Student: The target is the Mrr restriction system protein from Methanobrevibacter: MVSDIIDYPSDNFFKLIIDLLVSMGYGGGRKQTQSNLKIMDNKTIFVEGIINEDILGLRKIYLKAIQSKDNISQDEIQDFMKKLNTCNAENGILITTSDFEINEFTKNNNIRLINGSELINLISEYGT

The starting minibinder is: MSEEEKRRLRFELLIIIIAAAFLILNVRYEFKKGEISEETYKKEVKMYSRVGEKNIKKLKKVS

Predicted complex (target, then binder):
């Protein structure tokens, strides 16, 4: 039972998110998860970092989530793919509240692009 | 279930959990900016938290 959010200090809200991710067992505990993921609240909401799929960190997911009113440009998608390769991540997840400027370019990499409509659909389908 | 099917299921569950967490952060940001009411904020956080918790339970079963 998550209590009234008004009774929750703003710093503790981000700790709740970290605790949820740590409960999945990725990243080897709370300290490791906090150092691998950055959550920023004082500007545009931005989450970026690495989630380990295994205890040894041999399989990595590179994650980036951006709150934006502007669509994510193809240059930004390419930059994401470069960072994914630099981190030696097997999979990538790029999330935005808006949409992506995706053209004919097709990726064979294990990259999941999730726009605002898809975010809502994921929650709606699962919530019923 | 094959190992490949398990990996795909774990990945899809992780996406749903991350989406729920990100939507909570987004709703908090909108509330701090005064763009949504406190009533809306509480309802959406409760909904997203429930989705996140349910999928974490599923993920533990697949692991």
């Amino acid at each position: 039972m998550v209590s009234d959010i008004i009774d929750y200090p703003s710093d503790n809200f981000f700790k709740l998110i970290i605790d949820l991710l740590v409960s999945m067992g990725y990243g080897g505990g709370r300290k490791q998860t906090q150092s691998n993921l950055k959550i920023m609240d004082n500007k545009t909401i931005f989450v970026e970092g690495i989630i380990n799929e295994d205890i040894l960190g041999l399989r990595k997911i590179y994650l980036k989530a951006i709150q934006s009113k502007d669509n994510i440009s193809q240059d930004e998608i390419q930059d994401f793919m470069k960072k994914l390769n630099t981190c030696n991540a097997e999979n990538g997840i790029l999330i935005t509240t808006s949409d992506f400027e995706i053209n004919e370019f097709t990726k064979n990499n294990n990259i999941r692009l999730i726009n605002g409509s898809e975010l809502i659909n994921l929650i709606s389908e699962y919530g019923t | 279930m094959s190992e490949e099917e398990k990996r795909r299921l774990r990945f899809e569950l992780l996406i749903i959990i991350i989406a729920a967490a990100f939507l909570i952060l987004n709703v908090r940001y909108e509330f701090k900016k005064g763009e949504i009411s406190e009533e809306t904020y509480k309802k959406e956080v409760k909904m997203y938290s429930r989705v996140g918790e349910k999928n974490i339970k599923k993920l533990k079963k697949v692991s």

Tutor: Every structure and binding effect here is a computer prediction rather than a measurement.

Student: What do the binder mutations Ile18Val, Phe22Tyr and Asn55Val do?

Tutor: They give a poorer predicted binder, so the start remains the baseline. In the binder's first helix, Tyr22 adds hydrogen bonds to the target backbone at Ile66 and Gln67 but loses target Ile45, while Val18 keeps target Leu63. Binder Val55, in the second helix, leans more on target Tyr126. The new bonds may not repay burying a hydroxyl.

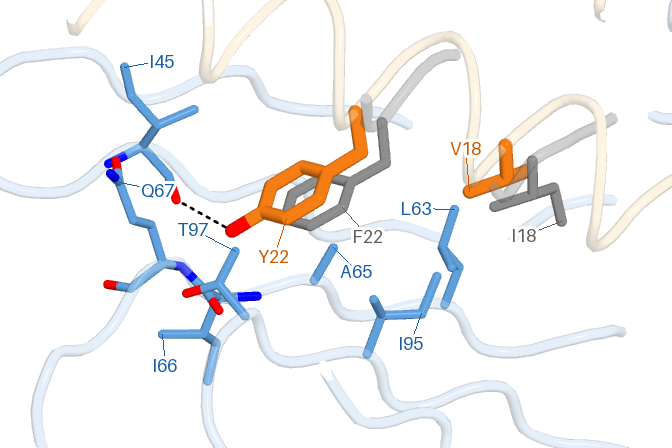
Phe22Tyr and Ile18Val near target Ile45, Leu63 and Gln67, with old side chains gray, new ones orange and target residues blue. These views use one predicted model apiece and draw its polar contacts as dashes; some don't hold up in repeat predictions, and the text doesn't count them.

Student: What about Ile15Met, Leu23Phe and Ile24Val?

Tutor: Predicted affinity is far lower, and the binder cannot be placed reliably. The original side chains meet target Ile93 and Arg112, Leu119 and Ile123, and Phe13, respectively. Reshaping them together may spoil a largely hydrophobic fit.

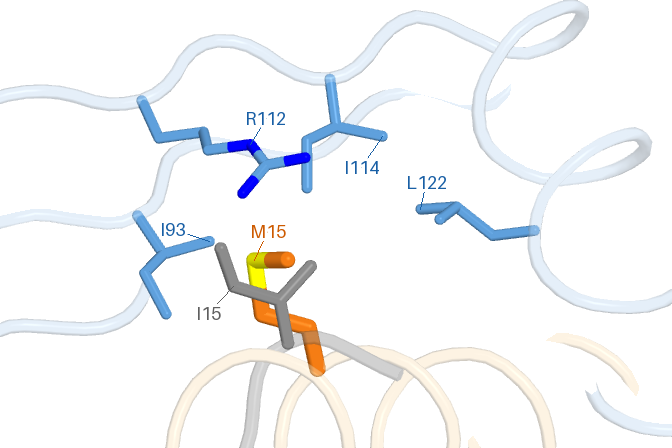
Ile15Met beside target Ile93, Arg112 and Ile114.

Student: And Glu12Trp with Leu25Thr?

Tutor: The pair is predicted to be harmful. Binder position 12 trades its salt bridge with target Arg112 for contact with target Leu122 and Tyr126, including a hydrogen bond. Position 25 keeps target Ile45 but switches from target Phe14 to Phe13. Losing either the charge pair or leucine's greasy bulk could be responsible.

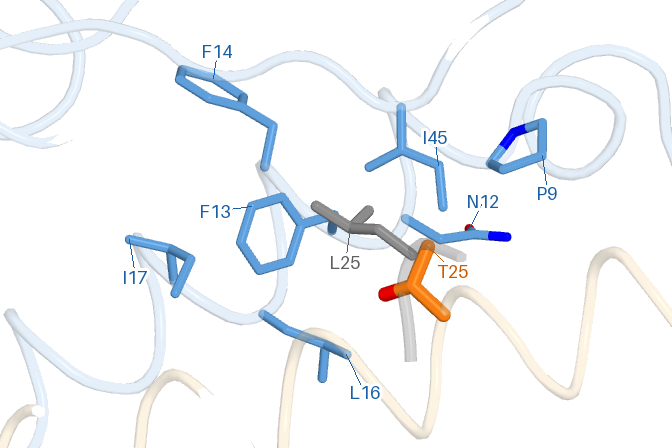
Leu25Thr among target Phe13, Phe14 and Ile45.

Student: How do Arg8Gln and Asn26Ile fare?

Tutor: Predicted affinity is higher, and this variant becomes the baseline. Binder position 8 has no lasting target contact before or after, and position 26 rests against target Gln67 either way. The contacts don't explain the gain, though isoleucine generally suits a helix better than asparagine.

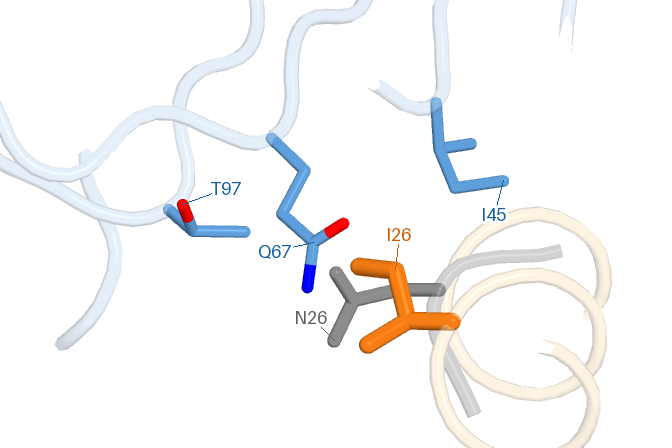
Asn26Ile near target Ile45, Gln67 and Thr97.

Student: What happens with Gly52Ala?

Tutor: The predicted effect is positive, so it joins the baseline. Glycine has no stable partner, whereas alanine grazes target Leu20. Nearby, binder Leu59 and Lys60 pick up target Tyr26 and Met24. Replacing flexible glycine plausibly steadies the second helix.

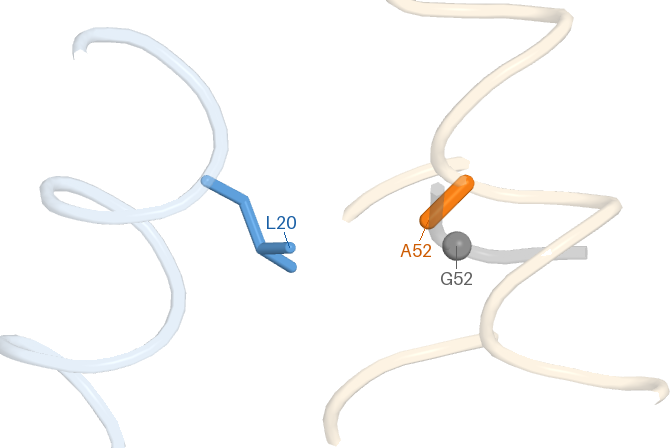
Gly52Ala next to target Leu20.

Student: And Leu14Phe, Ile15Thr and Ile16Val together?

Tutor: That variant is a better predicted binder and the new baseline. Binder Leu14 only brushes target Leu58 and Ile61, while phenylalanine settles against both and reaches target Ile51. Binder Thr15 keeps target Ile93 but gives up Arg112 and Ile114, and position 16 stays against target Tyr126. The ring may cover its hydrophobic patch better, though its contribution isn't isolated.

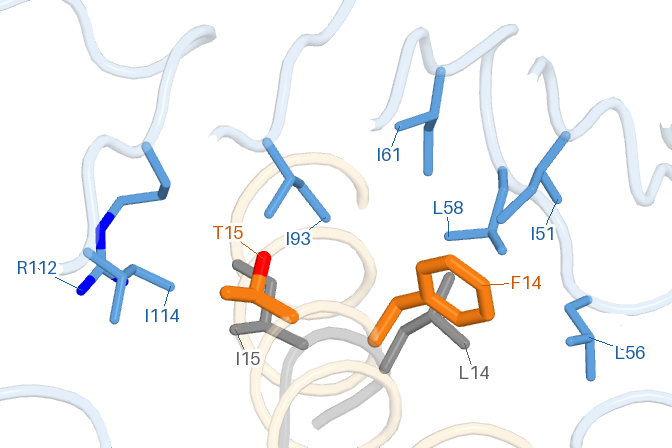
Leu14Phe and Ile15Thr with target Ile51, Leu58, Ile61 and Ile93.

Student: What comes of Tyr29Phe, Ile56Met and Lys57Arg?

Tutor: Predicted affinity is about the same, so the baseline stands. Binder Phe29 keeps target Ile45 and adds Ile39, position 56 moves from target Met24 to Leu56, and position 57 stays unengaged. These conservative swaps seem to leave comparable hydrophobic contact.

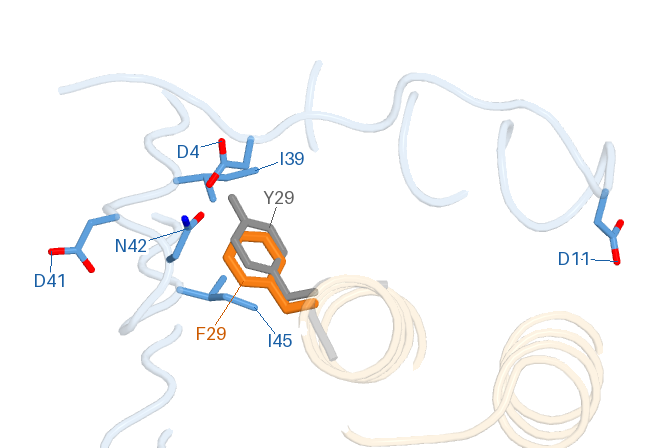
Tyr29Phe beside target Ile39 and Ile45.

Student: How about Phe11Ile, Leu23Tyr and Glu53Val?

Tutor: They make a far poorer predicted binder, with no dependable bound arrangement. In the baseline, binder Phe11 lies against target Ile61, Asn91, Ile93 and Asn110, Leu23 against target Leu119 and Ile123, and Glu53 against target Met1. Removing one ring could leave a gap, and adding another could crowd the interface.

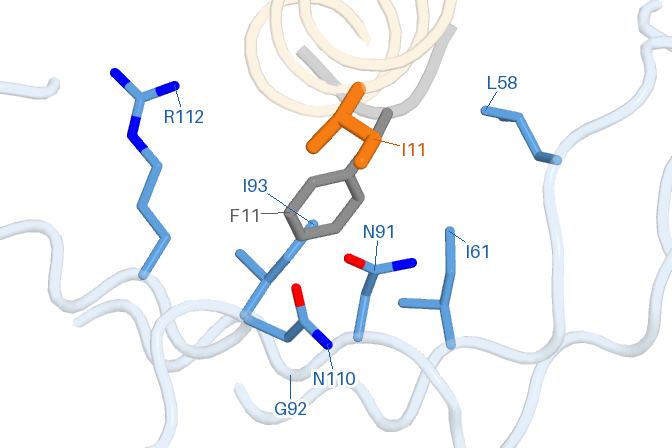
Phe11Ile among target Ile61, Asn91, Ile93 and Asn110.

Student: What does Leu25Lys do?

Tutor: Its predicted effect is negative. The binder's leucine spans target Phe13 and Ile45, but lysine retains only Phe13. This nonpolar patch probably disfavors polar side chains, which also fits the earlier threonine variant.

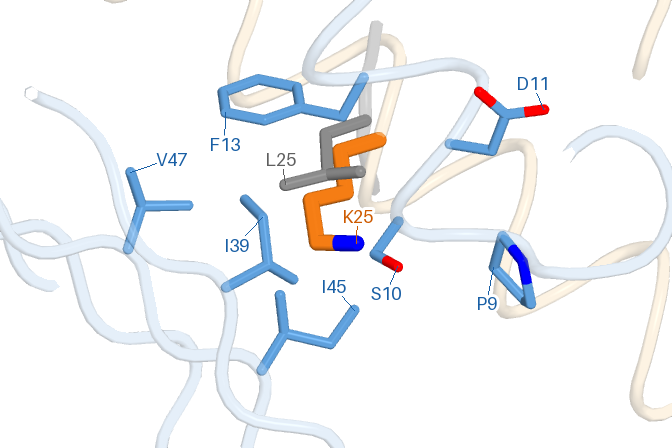
Leu25Lys near target Phe13 and Ile45.

Student: And Glu12Lys with Leu23Ile?

Tutor: Together they are predicted to be very harmful. Binder Lys12 hydrogen-bonds to target Tyr126, which glutamate only skims, but Ile23 loses target Leu119 and holds just Ile123. Binder Arg10 also ends up near the like-charged target Arg59. Poorer packing and repulsion could both contribute.

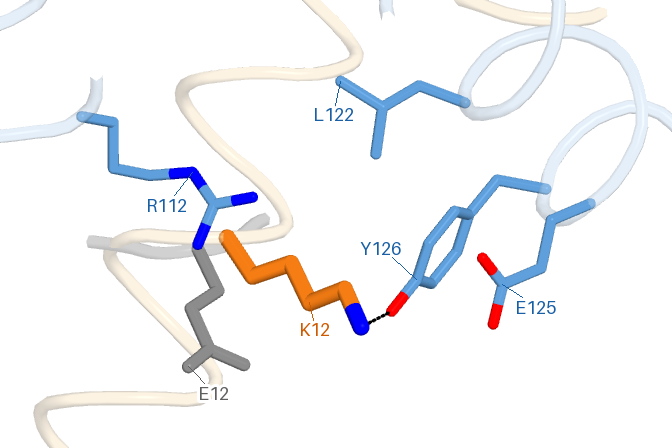
Glu12Lys with target Arg112, Glu125 and Tyr126.

Student: Where do Phe11Arg, Phe14Leu and Asn55Ala lead?

Tutor: To much lower predicted affinity, with the binder shifting position. Its Arg11 merely brushes target Leu58 and Asn91, replacing the ring's broad contact. Binder Leu14 loses target Ile61, and Ala55 loses the hydrogen bond to the backbone of target Tyr126. Removing both rings likely weakens a hydrophobic anchor.

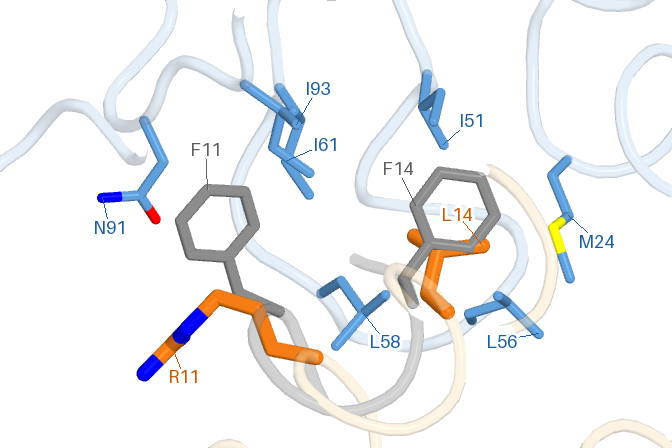
Phe14Leu and Phe11Arg near target Ile51, Leu58, Ile61 and Asn91.

Student: What about Lys32Gln?

Tutor: It is predicted to be harmless, but isn't carried forward. The binder's salt bridge to target Asp11 disappears, with no lasting contact in its place. That pairing apparently adds little, perhaps because water competes for the charges.

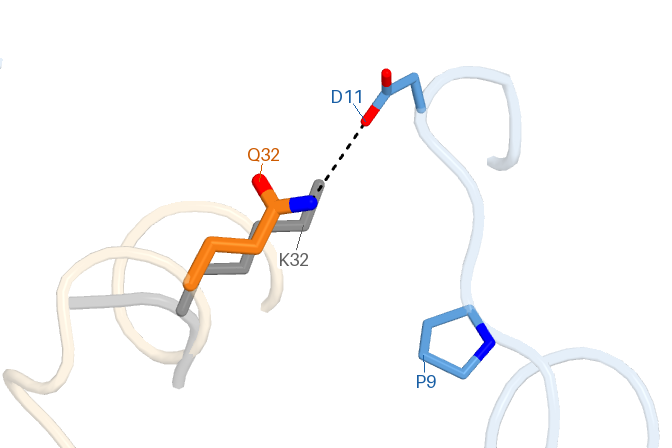
Lys32Gln beside target Pro9 and Asp11.

Student: How do Leu13Lys, Glu53Leu and Lys57Ala compare with the baseline?

Tutor: Predicted affinity is lower. Binder Leu53 extends contact from target Met1 to Val2 and Ile5, and position 57 remains free. However, binder Lys13 scarcely reaches target Tyr126, where leucine sits snugly, and binder Asn55 loses its hydrogen bond there. Losses around that tyrosine may outweigh the gains.

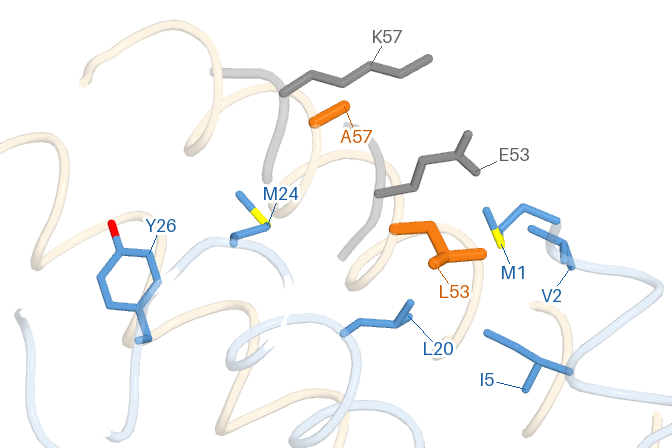
Glu53Leu and Lys57Ala with target Met1, Val2, Ile5 and Met24.

Student: And Lys57Arg alone?

Tutor: The predicted effect is neutral, leaving the baseline as it is. Neither side chain holds on to the target, and the charge is conserved.

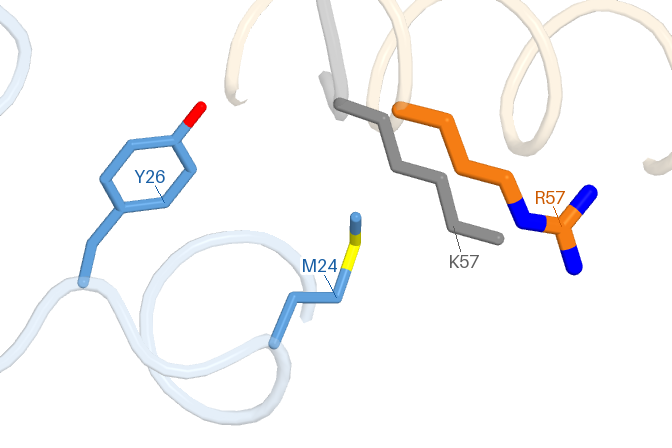
Lys57Arg with target Met24 and Tyr26.

Student: What does Glu4Lys change?

Tutor: Predicted affinity hardly moves, and the baseline stays. Binder Glu4 only grazes target Arg59, and lysine finds no regular partner, so this position seems too peripheral for its charge to matter.

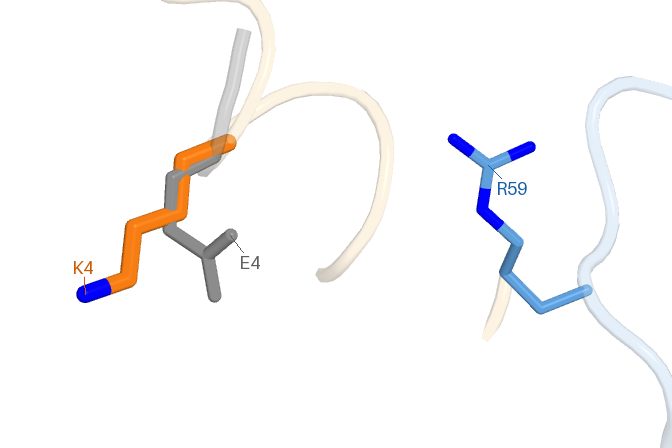
Glu4Lys near target Arg59.

Student: How does Glu53Pro fare?

Tutor: It is predicted to be harmful. Contact with target Met1 vanishes, and binder Leu25 loses target Phe13, although other contacts appear. Proline cannot donate a backbone hydrogen bond and may distort the second helix.

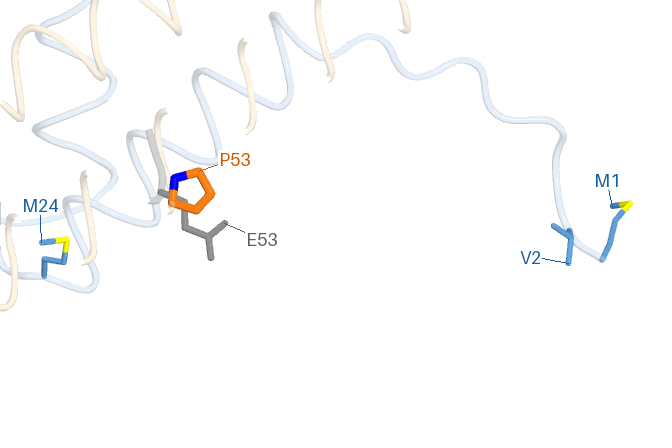
Glu53Pro with target Met1, Val2 and Met24.

Student: What about Ile26Thr?

Tutor: It is predicted to be harmless, and the baseline keeps isoleucine. Threonine preserves contact with target Gln67 and adds target Phe46. Both side chains branch near the backbone, so shape may count for more than polarity here.

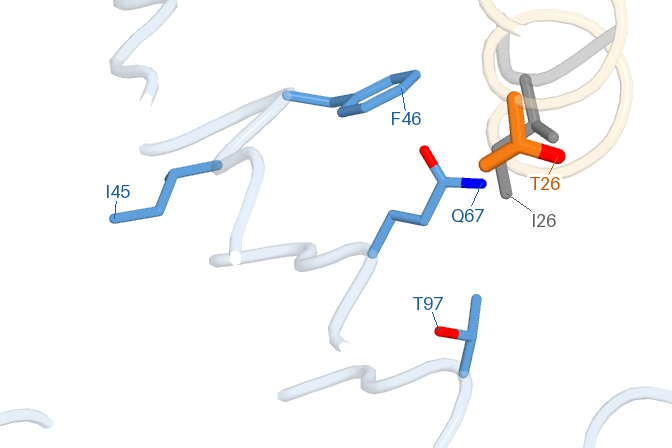
Ile26Thr beside target Phe46 and Gln67.

Student: Which design is best overall?

Tutor: The one carrying Arg8Gln, Leu14Phe, Ile15Thr, Ile16Val, Asn26Ile and Gly52Ala, a far better predicted binder than the start, with a confidently modelled interface: MSEEEKRQLRFELFTVIIAAAFLILIVRYEFKKGEISEETYKKEVKMYSRVAEKNIKKLKKVS

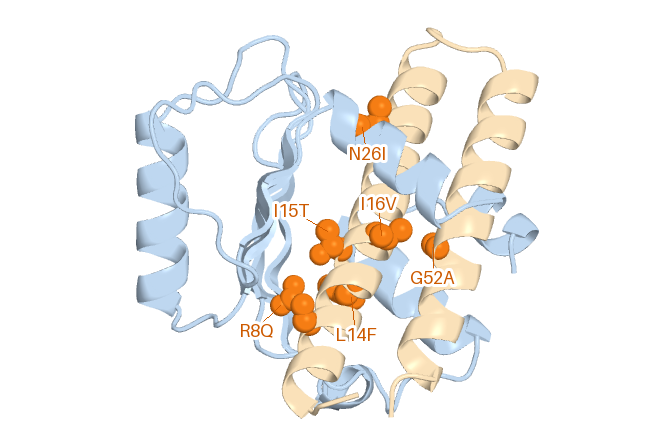
The final complex, with the target pale blue, the binder pale orange and side chains that differ from the start as orange spheres.

Student: What does this target want from a binder?

Tutor: The predictions favor a hydrophobic first helix. That means phenylalanines at binder positions 11 and 14 around target Ile61, another at 22 by target Ala65 and Ile95, leucine at 23 against target Leu119 and Ile123, and leucine at 25 across target Phe13 and Ile45. They also favor binder Leu13 and Asn55 meeting target Tyr126, and alanine over glycine at binder position 52. Binder positions 4, 26, 32 and 57 tolerate some change.

The predictions disfavor lysine at binder position 25 and proline at 53. Every variant replacing binder Phe11 or Leu23 is a far poorer predicted binder, though each carries other mutations too. Preserving the hydrophobic fit appears more useful than adding hydrogen bonds at its expense.